Reshaping an antibody Fv against holo-[acyl-carrier-protein] synthase

The surface this antibody covers is a mostly helical stretch of holo-[acyl-carrier-protein] synthase from Leuconostoc citreum, where aromatic and aliphatic side chains lie among charged ones. The binder is an Fv made of heavy chain (HC) and light chain (LC) variable domains.

Target sequence: MIIGIGNDTEAISRVGQIVARQTKFMDSILTPAEREQALERKGKHFHEFVAGRFSAKEAFSKATGYGIGEKVHWHDIEILNEPNGRPIMQVKNFRYKTYVAITHSGDFVNTVVIIERLTILERLSLKFFPKRGVL

Starting Fv: VH: EVQLQQSGPELVKPGASVKVSCKASGYTITHSQTYWVKQSHGKSLEWIGYINTVVDAFSYNQKFKGKATLTVDKSSSTAFMHLNSLTSEDSAVYYCARDVIGKTPSKEYWGQGTSVTVSS VL: DIVLTQSPASLAVSLGQRATISCKASQSVKLFGIHLLNWYQQKPGQPPKLLIYAASTRASAIPARFSGSGSGTDFTLNIHPVQEEDAATYYCQQDSSEVATFGGGTKLEIK

Computed backbone of the complex, before any changes:
């Protein structure tokens, strides 16, 4: 059962100007693993990646109804690309499934996050075979 | 370790120009930017502007538009600030600084400062 | 431009005591949920040294006696316990807008 949905739109050029000017913003938003993936990219692709991750975390916040820094902090949310380029969101100490979609067009990134209740079987799997080293 | 070495002190007359250099050593940096700061004697710091040639981005404080020009020579890892039409109000210590992005939390590096004295 | 007002302009603190420095911004320095307010230490003849970024995060190799707090427009740097090497001028700085700005500075002296 879907229990939350959120979306966000962010200007890539605006995020890029801030990141290009100061790295401390990026350190505050991105996890170490996200920073590693960002650094694999250059030029506008680097800015697109950072804007996409920031926007996806904002969409997660909207899907929960809580601001980041209340119950979940920036580094508790991690979005990493699989080898095929698909983004996967994982959230530390979060008992629900998360789904993320990230797309860009022109100077904008658009993100959607869906939060879904775990099934009974999935809840039992986490209880007896915990695999949470990442969120 | 990254070190930023700035050019030496300048004593110049009103109306002259100066070009301050800031050379990075230690390693090549792919995701960084250079910014410049002015500090008049006994006063606070003023941000002049930044330049990031990796993504062709720059911005200037309006107070310094037309006064300062920021450039980078990528082949020598050297940033430059050109100050034109100098007056006594331009007498200050000028610092370059670089923000560097890495796998660990980013580091900020500062040059030692360049004293510019404008006197008749 | 965002104006940063520091107080006090100077203070003298005994060794081992607490130094508290205030920085007030003319408008919010919050950008994308991050308070982009930094604290710098500067000793005579030296460049500024970053102490605290994003209001409360200590920079690399900065001792735990330095702490930052605050949100929105009101920020504080605390130094406790104060040591002799802490004698310096302290600046707050914001870079949440297109033009970064610095506070006027607070000179800390050790009695």

Numbering is sequential along each chain, and binder residues carry the prefix HC or LC. At the outset, the LC's CDR-L1 loop lies over the target's Ile18, Phe25, Phe54 and Trp74, while CDR-H3 runs from Thr23 and Lys24 toward Arg35 and Leu39. All structures and outcomes here are computed predictions, untested by experiment. Each variant is compared with the parent sequence, the best design up to that point.

1. My guess from the model is that LC I34F weakens binding. LC Ile34, in CDR-L1, nestles against the target's Phe25, Ser28, Ile29 and Trp74. An aromatic ring might seem suited to such neighbors, but the variant yields no reliable pose, so its contacts cannot explain the loss. The parent sequence stays.

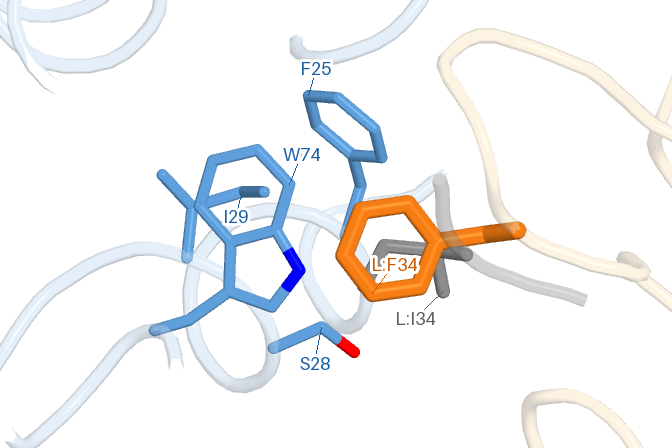
LC I34F beside the target's Phe25, Ser28, Ile29 and Trp74, with the old side chain gray, the new one orange and target residues blue. Throughout, dashed lines are the polar contacts of just the one model drawn; the text counts only contacts that most of the models share.

2. Grafting HC I101V and HC S106D onto the parent sequence leaves its predicted grip about the same. In CDR-H3, the smaller HC Val101 still reaches the target's Thr23, Met26 and Leu39. HC Asp106 keeps the backbone hydrogen bond to the target's Asp27 but loses the one made by the serine hydroxyl. Much of the local fit survives, and neither change is kept.

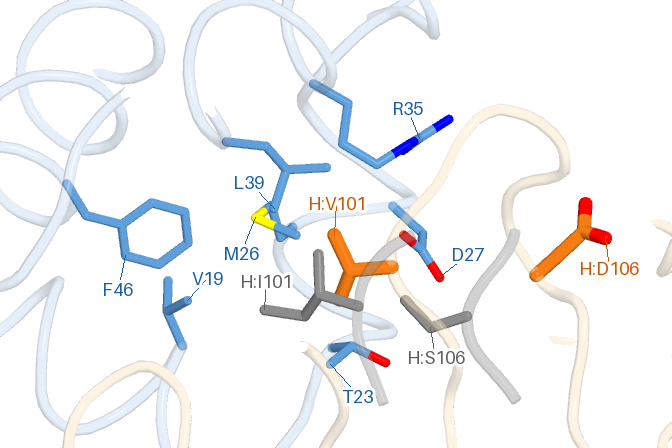
HC I101V and HC S106D near the target's Thr23, Met26, Asp27 and Leu39.

3. With HC H31F and LC I34K, modelled binding holds roughly steady. HC His31, in CDR-H1, touches the target's Leu39, whereas the phenylalanine finds no lasting partner. LC Lys34 only grazes Ser28, Ile29 and Trp74 and gives up Phe25. These losses cost surprisingly little, but the pair is not adopted.

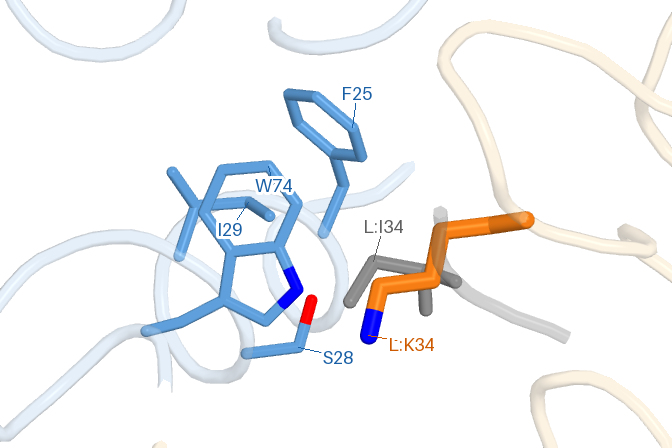
LC I34K with the target's Phe25, Ser28, Ile29 and Trp74.

4. For HC N52D with HC S106D, the computed verdict is strongly unfavorable. In the parent sequence, HC Asn52 in CDR-H2 hydrogen-bonds to the backbone of the target's Ala20, and HC Ser106 bonds to Asp27. The variant has no dependable pose. Aspartate lacks the amide hydrogen that asparagine can donate, and HC S106D is tolerated in variant 2, so suspicion falls on HC N52D, although it is not tested alone. Both are discarded.

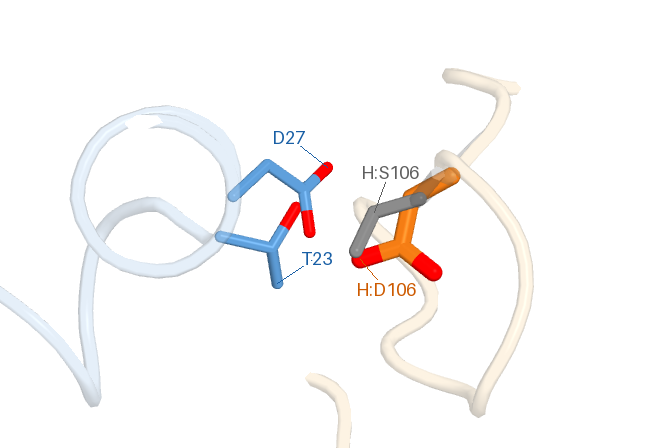
HC S106D near the target's Thr23 and Asp27, with the variant laid onto the earlier design's pose.

5. I expect HC N52Y with LC I34E to leave binding essentially unchanged. HC Tyr52 gives up the backbone bond to the target's Ala20, but lies against Val19, Ala20 and His47 and hydrogen-bonds to His47. LC Glu34 leaves Phe25 and Ile29, stays by Ser28 and gains a hydrogen bond to Trp74. Gains and losses may balance, and the parent sequence stands.

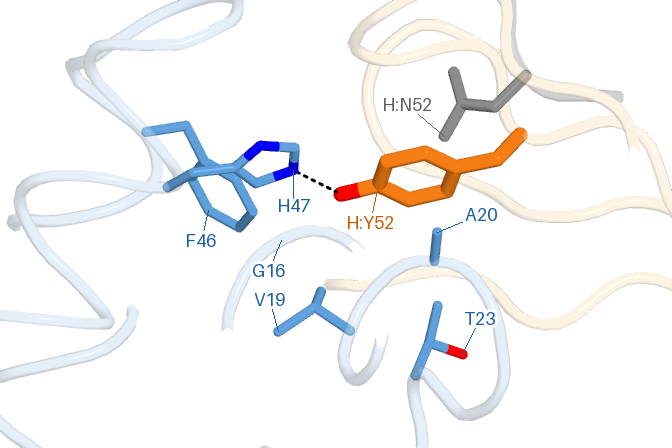
HC N52Y with the target's Val19, Ala20 and His47.

6. Introducing HC V100I improves the predicted grip on the target. Neither valine nor isoleucine makes steady contact from this CDR-H3 position, so the effect is presumably indirect, perhaps through loop shape. Elsewhere, HC Gln33 shifts its packing from the target's Arg21 to Thr23, and LC Leu31 reaches Gln22, but these shifts do not clearly explain the gain. This variant becomes the parent sequence.

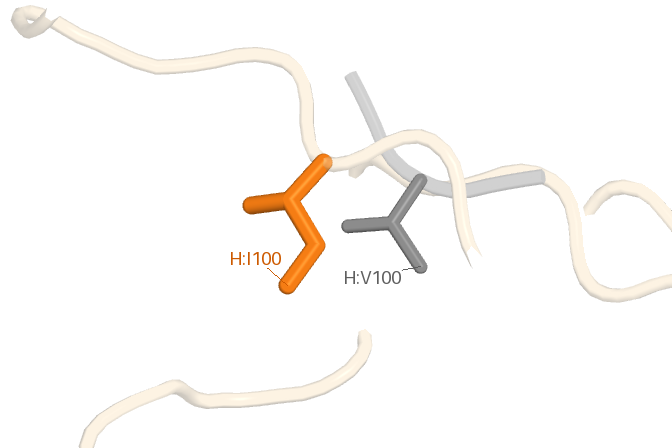
HC V100I, with no target residue close enough to be drawn.

7. With HC D99N, predicted binding stays about level. HC Asp99, in CDR-H3, forms a salt bridge with the target's Lys24 but also sits near the like-charged Asp27. Asparagine removes both the attraction and the repulsion while keeping the hydrogen bond to Thr23. The effects plausibly cancel, and the aspartate stays.

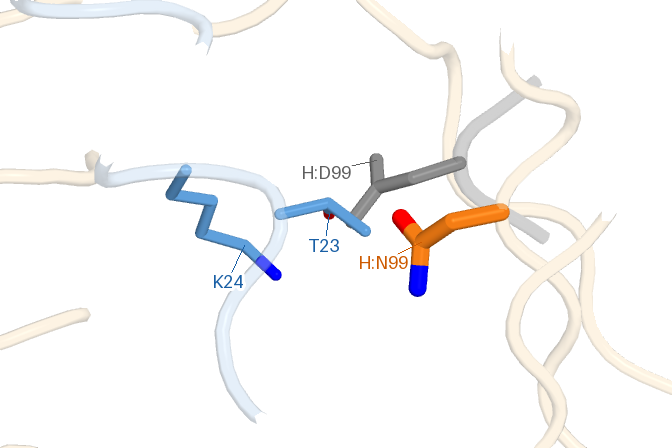
HC D99N beside the target's Thr23 and Lys24.

8. Looking at HC I101Y with HC G102T, the modelled verdict is favorable. HC Ile101 touches the target's Met26 and Leu39. Tyrosine keeps these, extends to Val19, Thr23 and Phe46, and hydrogen-bonds to the backbone of Val19 and Gln22. A ring tipped with a hydroxyl seems well matched to a greasy patch edged by exposed backbone. HC Thr102 only brushes Arg35 and Leu39, where glycine made a backbone bond to Arg35. Tyrosine looks the likelier contributor, but the changes are not separated, and both are carried forward.

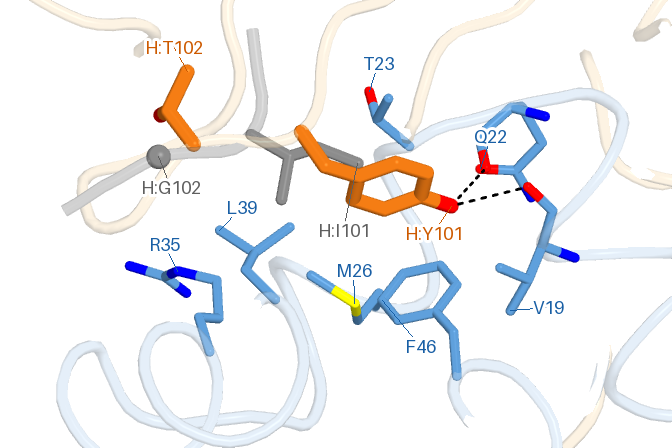
HC I101Y and HC G102T among the target's Val19, Gln22, Thr23, Met26, Arg35, Leu39 and Phe46.

9. The model suggests that HC Q33L with LC F32L strengthens binding. HC Leu33, in CDR-H1, stays against the target's Arg21 and Gln22 and releases Ala20, which HC Tyr50 and HC Asn52 now touch. LC Leu32, in CDR-L1, retains Arg14, Ile18, Phe25 and Phe54 but no longer reaches Glu10. HC Val54 also meets Phe46. The leucines may let the loops settle more closely, though neither can be credited alone. Both join the parent sequence.

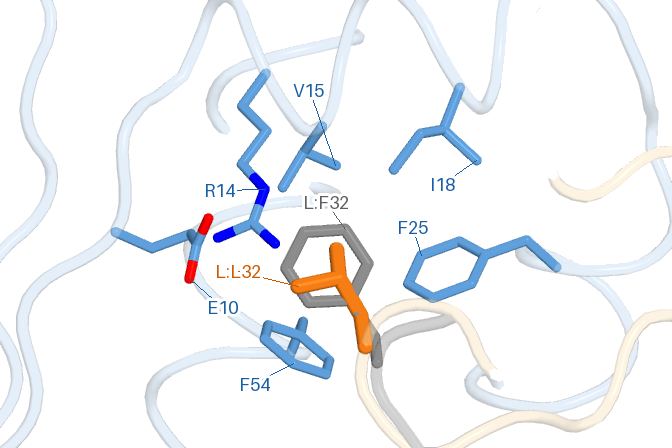
LC F32L with the target's Glu10, Arg14, Ile18, Phe25 and Phe54.

10. Adding HC V54F and LC I34F makes little difference to the computed grip. HC Phe54, in CDR-H2, adds the target's Leu39 to the valine's contact with Phe46, while HC Tyr101 loses its bond to Val19. LC Phe34 touches the same residues as isoleucine, so the trouble in variant 1 seems to depend on the surrounding sequence. Neither change is retained.

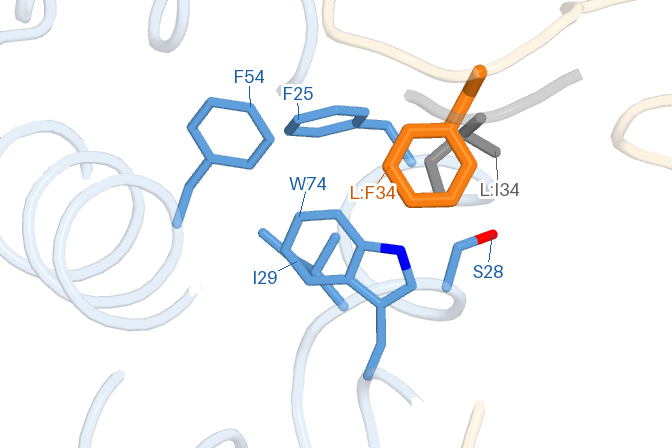
LC I34F against the target's Phe25, Ser28, Ile29, Phe54 and Trp74.

11. With HC K103D, binding is predicted to hold about steady. This charge reversal in CDR-H3 loses contact with the target's Glu36 but preserves the backbone hydrogen bond to Arg35. The main chain probably matters more here than the side chain. The lysine remains.

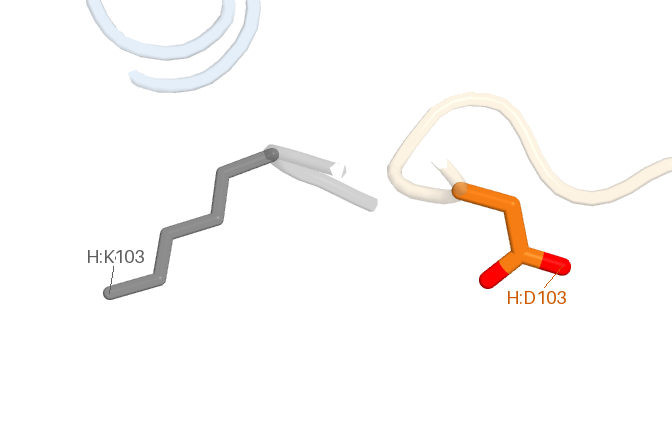
HC K103D, with the old binder laid onto the new pose and no target residue close enough to be drawn.

12. For LC L32F with LC L36V, the predicted verdict is strongly unfavorable. The restored LC Phe32 keeps the leucine's contacts and adds the target's Val15. LC Leu36, also in CDR-L1, lies against Gln22, Lys24 and Phe25, whereas valine only skims Gln22. LC Asp95 also trades its salt bridge with Lys24 for one with Arg21. A gap left by the shorter valine could explain the drop, but undoing LC F32L may contribute. Both changes are dropped.

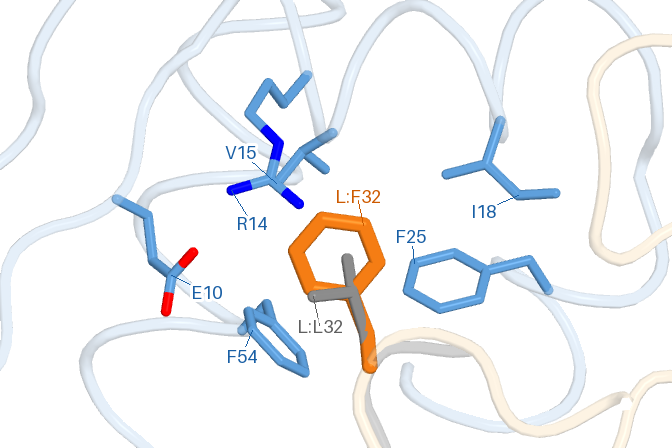
LC L32F with the target's Arg14, Val15, Ile18, Phe25 and Phe54.

13. My reading of the model is that HC Y50I with HC V54M weakens binding. In CDR-H2, HC Tyr50 spans the target's Ala20 and Arg21, while isoleucine reaches only Arg21. HC Met54 touches Phe46 just as valine does, and the salt bridge between LC Asp95 and the target's Lys24 disappears. Losing the broad ring is a plausible cause, though it is not isolated. The parent sequence is kept.

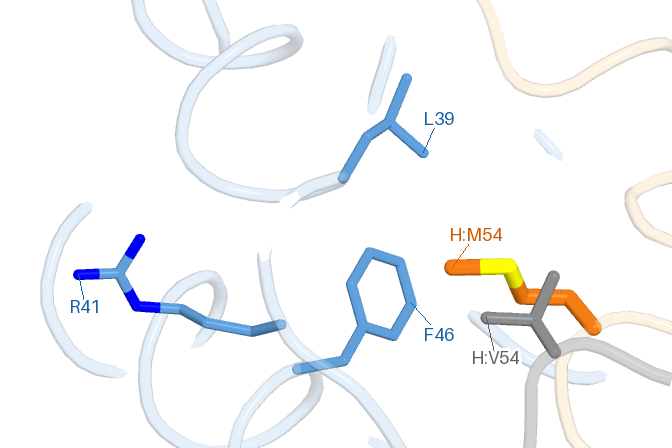
HC V54M near the target's Leu39, Arg41 and Phe46.

14. Placing LC L36W in the parent sequence loosens its predicted grip. Tryptophan contacts the target's Gln22, Lys24 and Phe25, as leucine does, but nearby LC Ile34 loses Ser28 and Trp74. The bulky ring may push the loop out of place. Together with variant 12, this suggests a site that prefers a medium-sized side chain, and leucine stays.

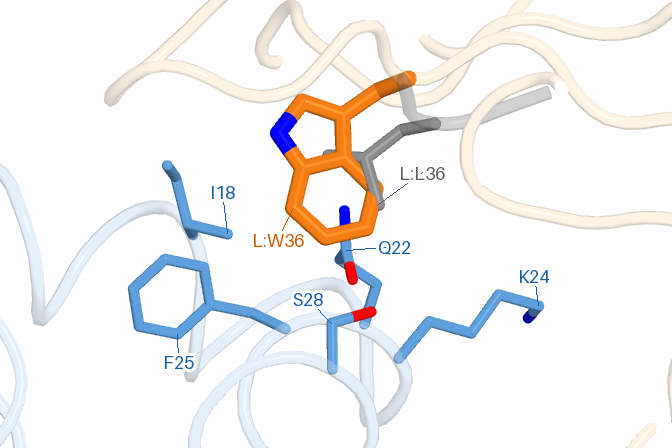
LC L36W beside the target's Gln22, Lys24, Phe25 and Ser28.

15. With LC Y53L, computed binding weakens. LC Tyr53, a framework residue, lies against the target's Lys24 and Asp27, and leucine reaches only Lys24. A long ring with a polar tip probably suits this charged edge better than a shorter, wholly nonpolar group. The change is not kept.

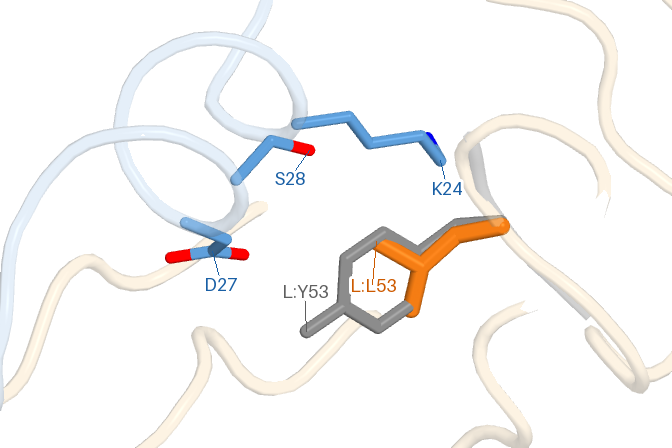
LC Y53L with the target's Lys24, Asp27 and Ser28.

The best design overall is variant 9, which carries HC Q33L, HC V100I, HC I101Y, HC G102T and LC F32L. It is predicted to bind far better than the starting Fv, with a confidently modelled interface.

Final Fv: VH: EVQLQQSGPELVKPGASVKVSCKASGYTITHSLTYWVKQSHGKSLEWIGYINTVVDAFSYNQKFKGKATLTVDKSSSTAFMHLNSLTSEDSAVYYCARDIYTKTPSKEYWGQGTSVTVSS VL: DIVLTQSPASLAVSLGQRATISCKASQSVKLLGIHLLNWYQQKPGQPPKLLIYAASTRASAIPARFSGSGSGTDFTLNIHPVQEEDAATYYCQQDSSEVATFGGGTKLEIK

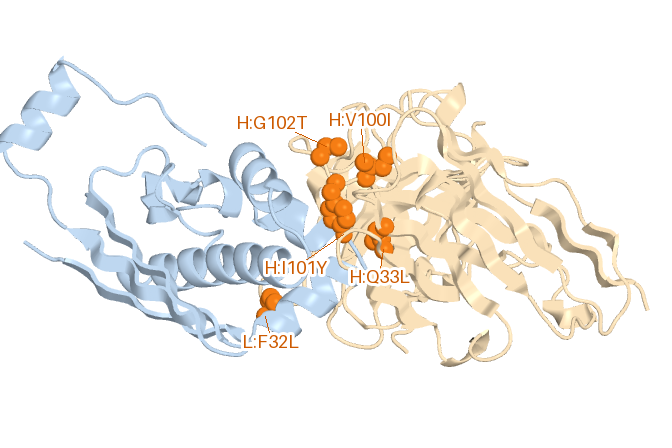
The final complex, with the target pale blue, the binder pale orange and side chains that differ from the start shown as orange spheres.

The predictions favor a binder that covers the target's nonpolar patches with well-sized side chains and pairs with its exposed backbone. HC Tyr101 does both, lying over Thr23, Met26 and Leu39 and bonding to Val19, with HC Ile100 and HC Thr102 beside it. LC Leu32 and LC Leu36 cover the surface around Phe25, and HC Leu33 rests against Arg21 and Gln22. Tyrosines are favored at HC position 50, over Ala20 and Arg21, and at LC position 53, over Lys24 and Asp27. HC position 52 appears to suit a neutral hydrogen-bond donor, while CDR-H3 holds Arg35 largely through its backbone.

Charge at HC positions 99 and 103 matters little in the models, and LC position 34 accepts varied side chains in some backgrounds. The predictions argue against enlarging LC Leu36 or replacing LC Tyr53 with leucine. On the less direct evidence of paired changes, they also discourage shortening LC Leu36, removing the ring of HC Tyr50 and placing an aspartate at HC position 52.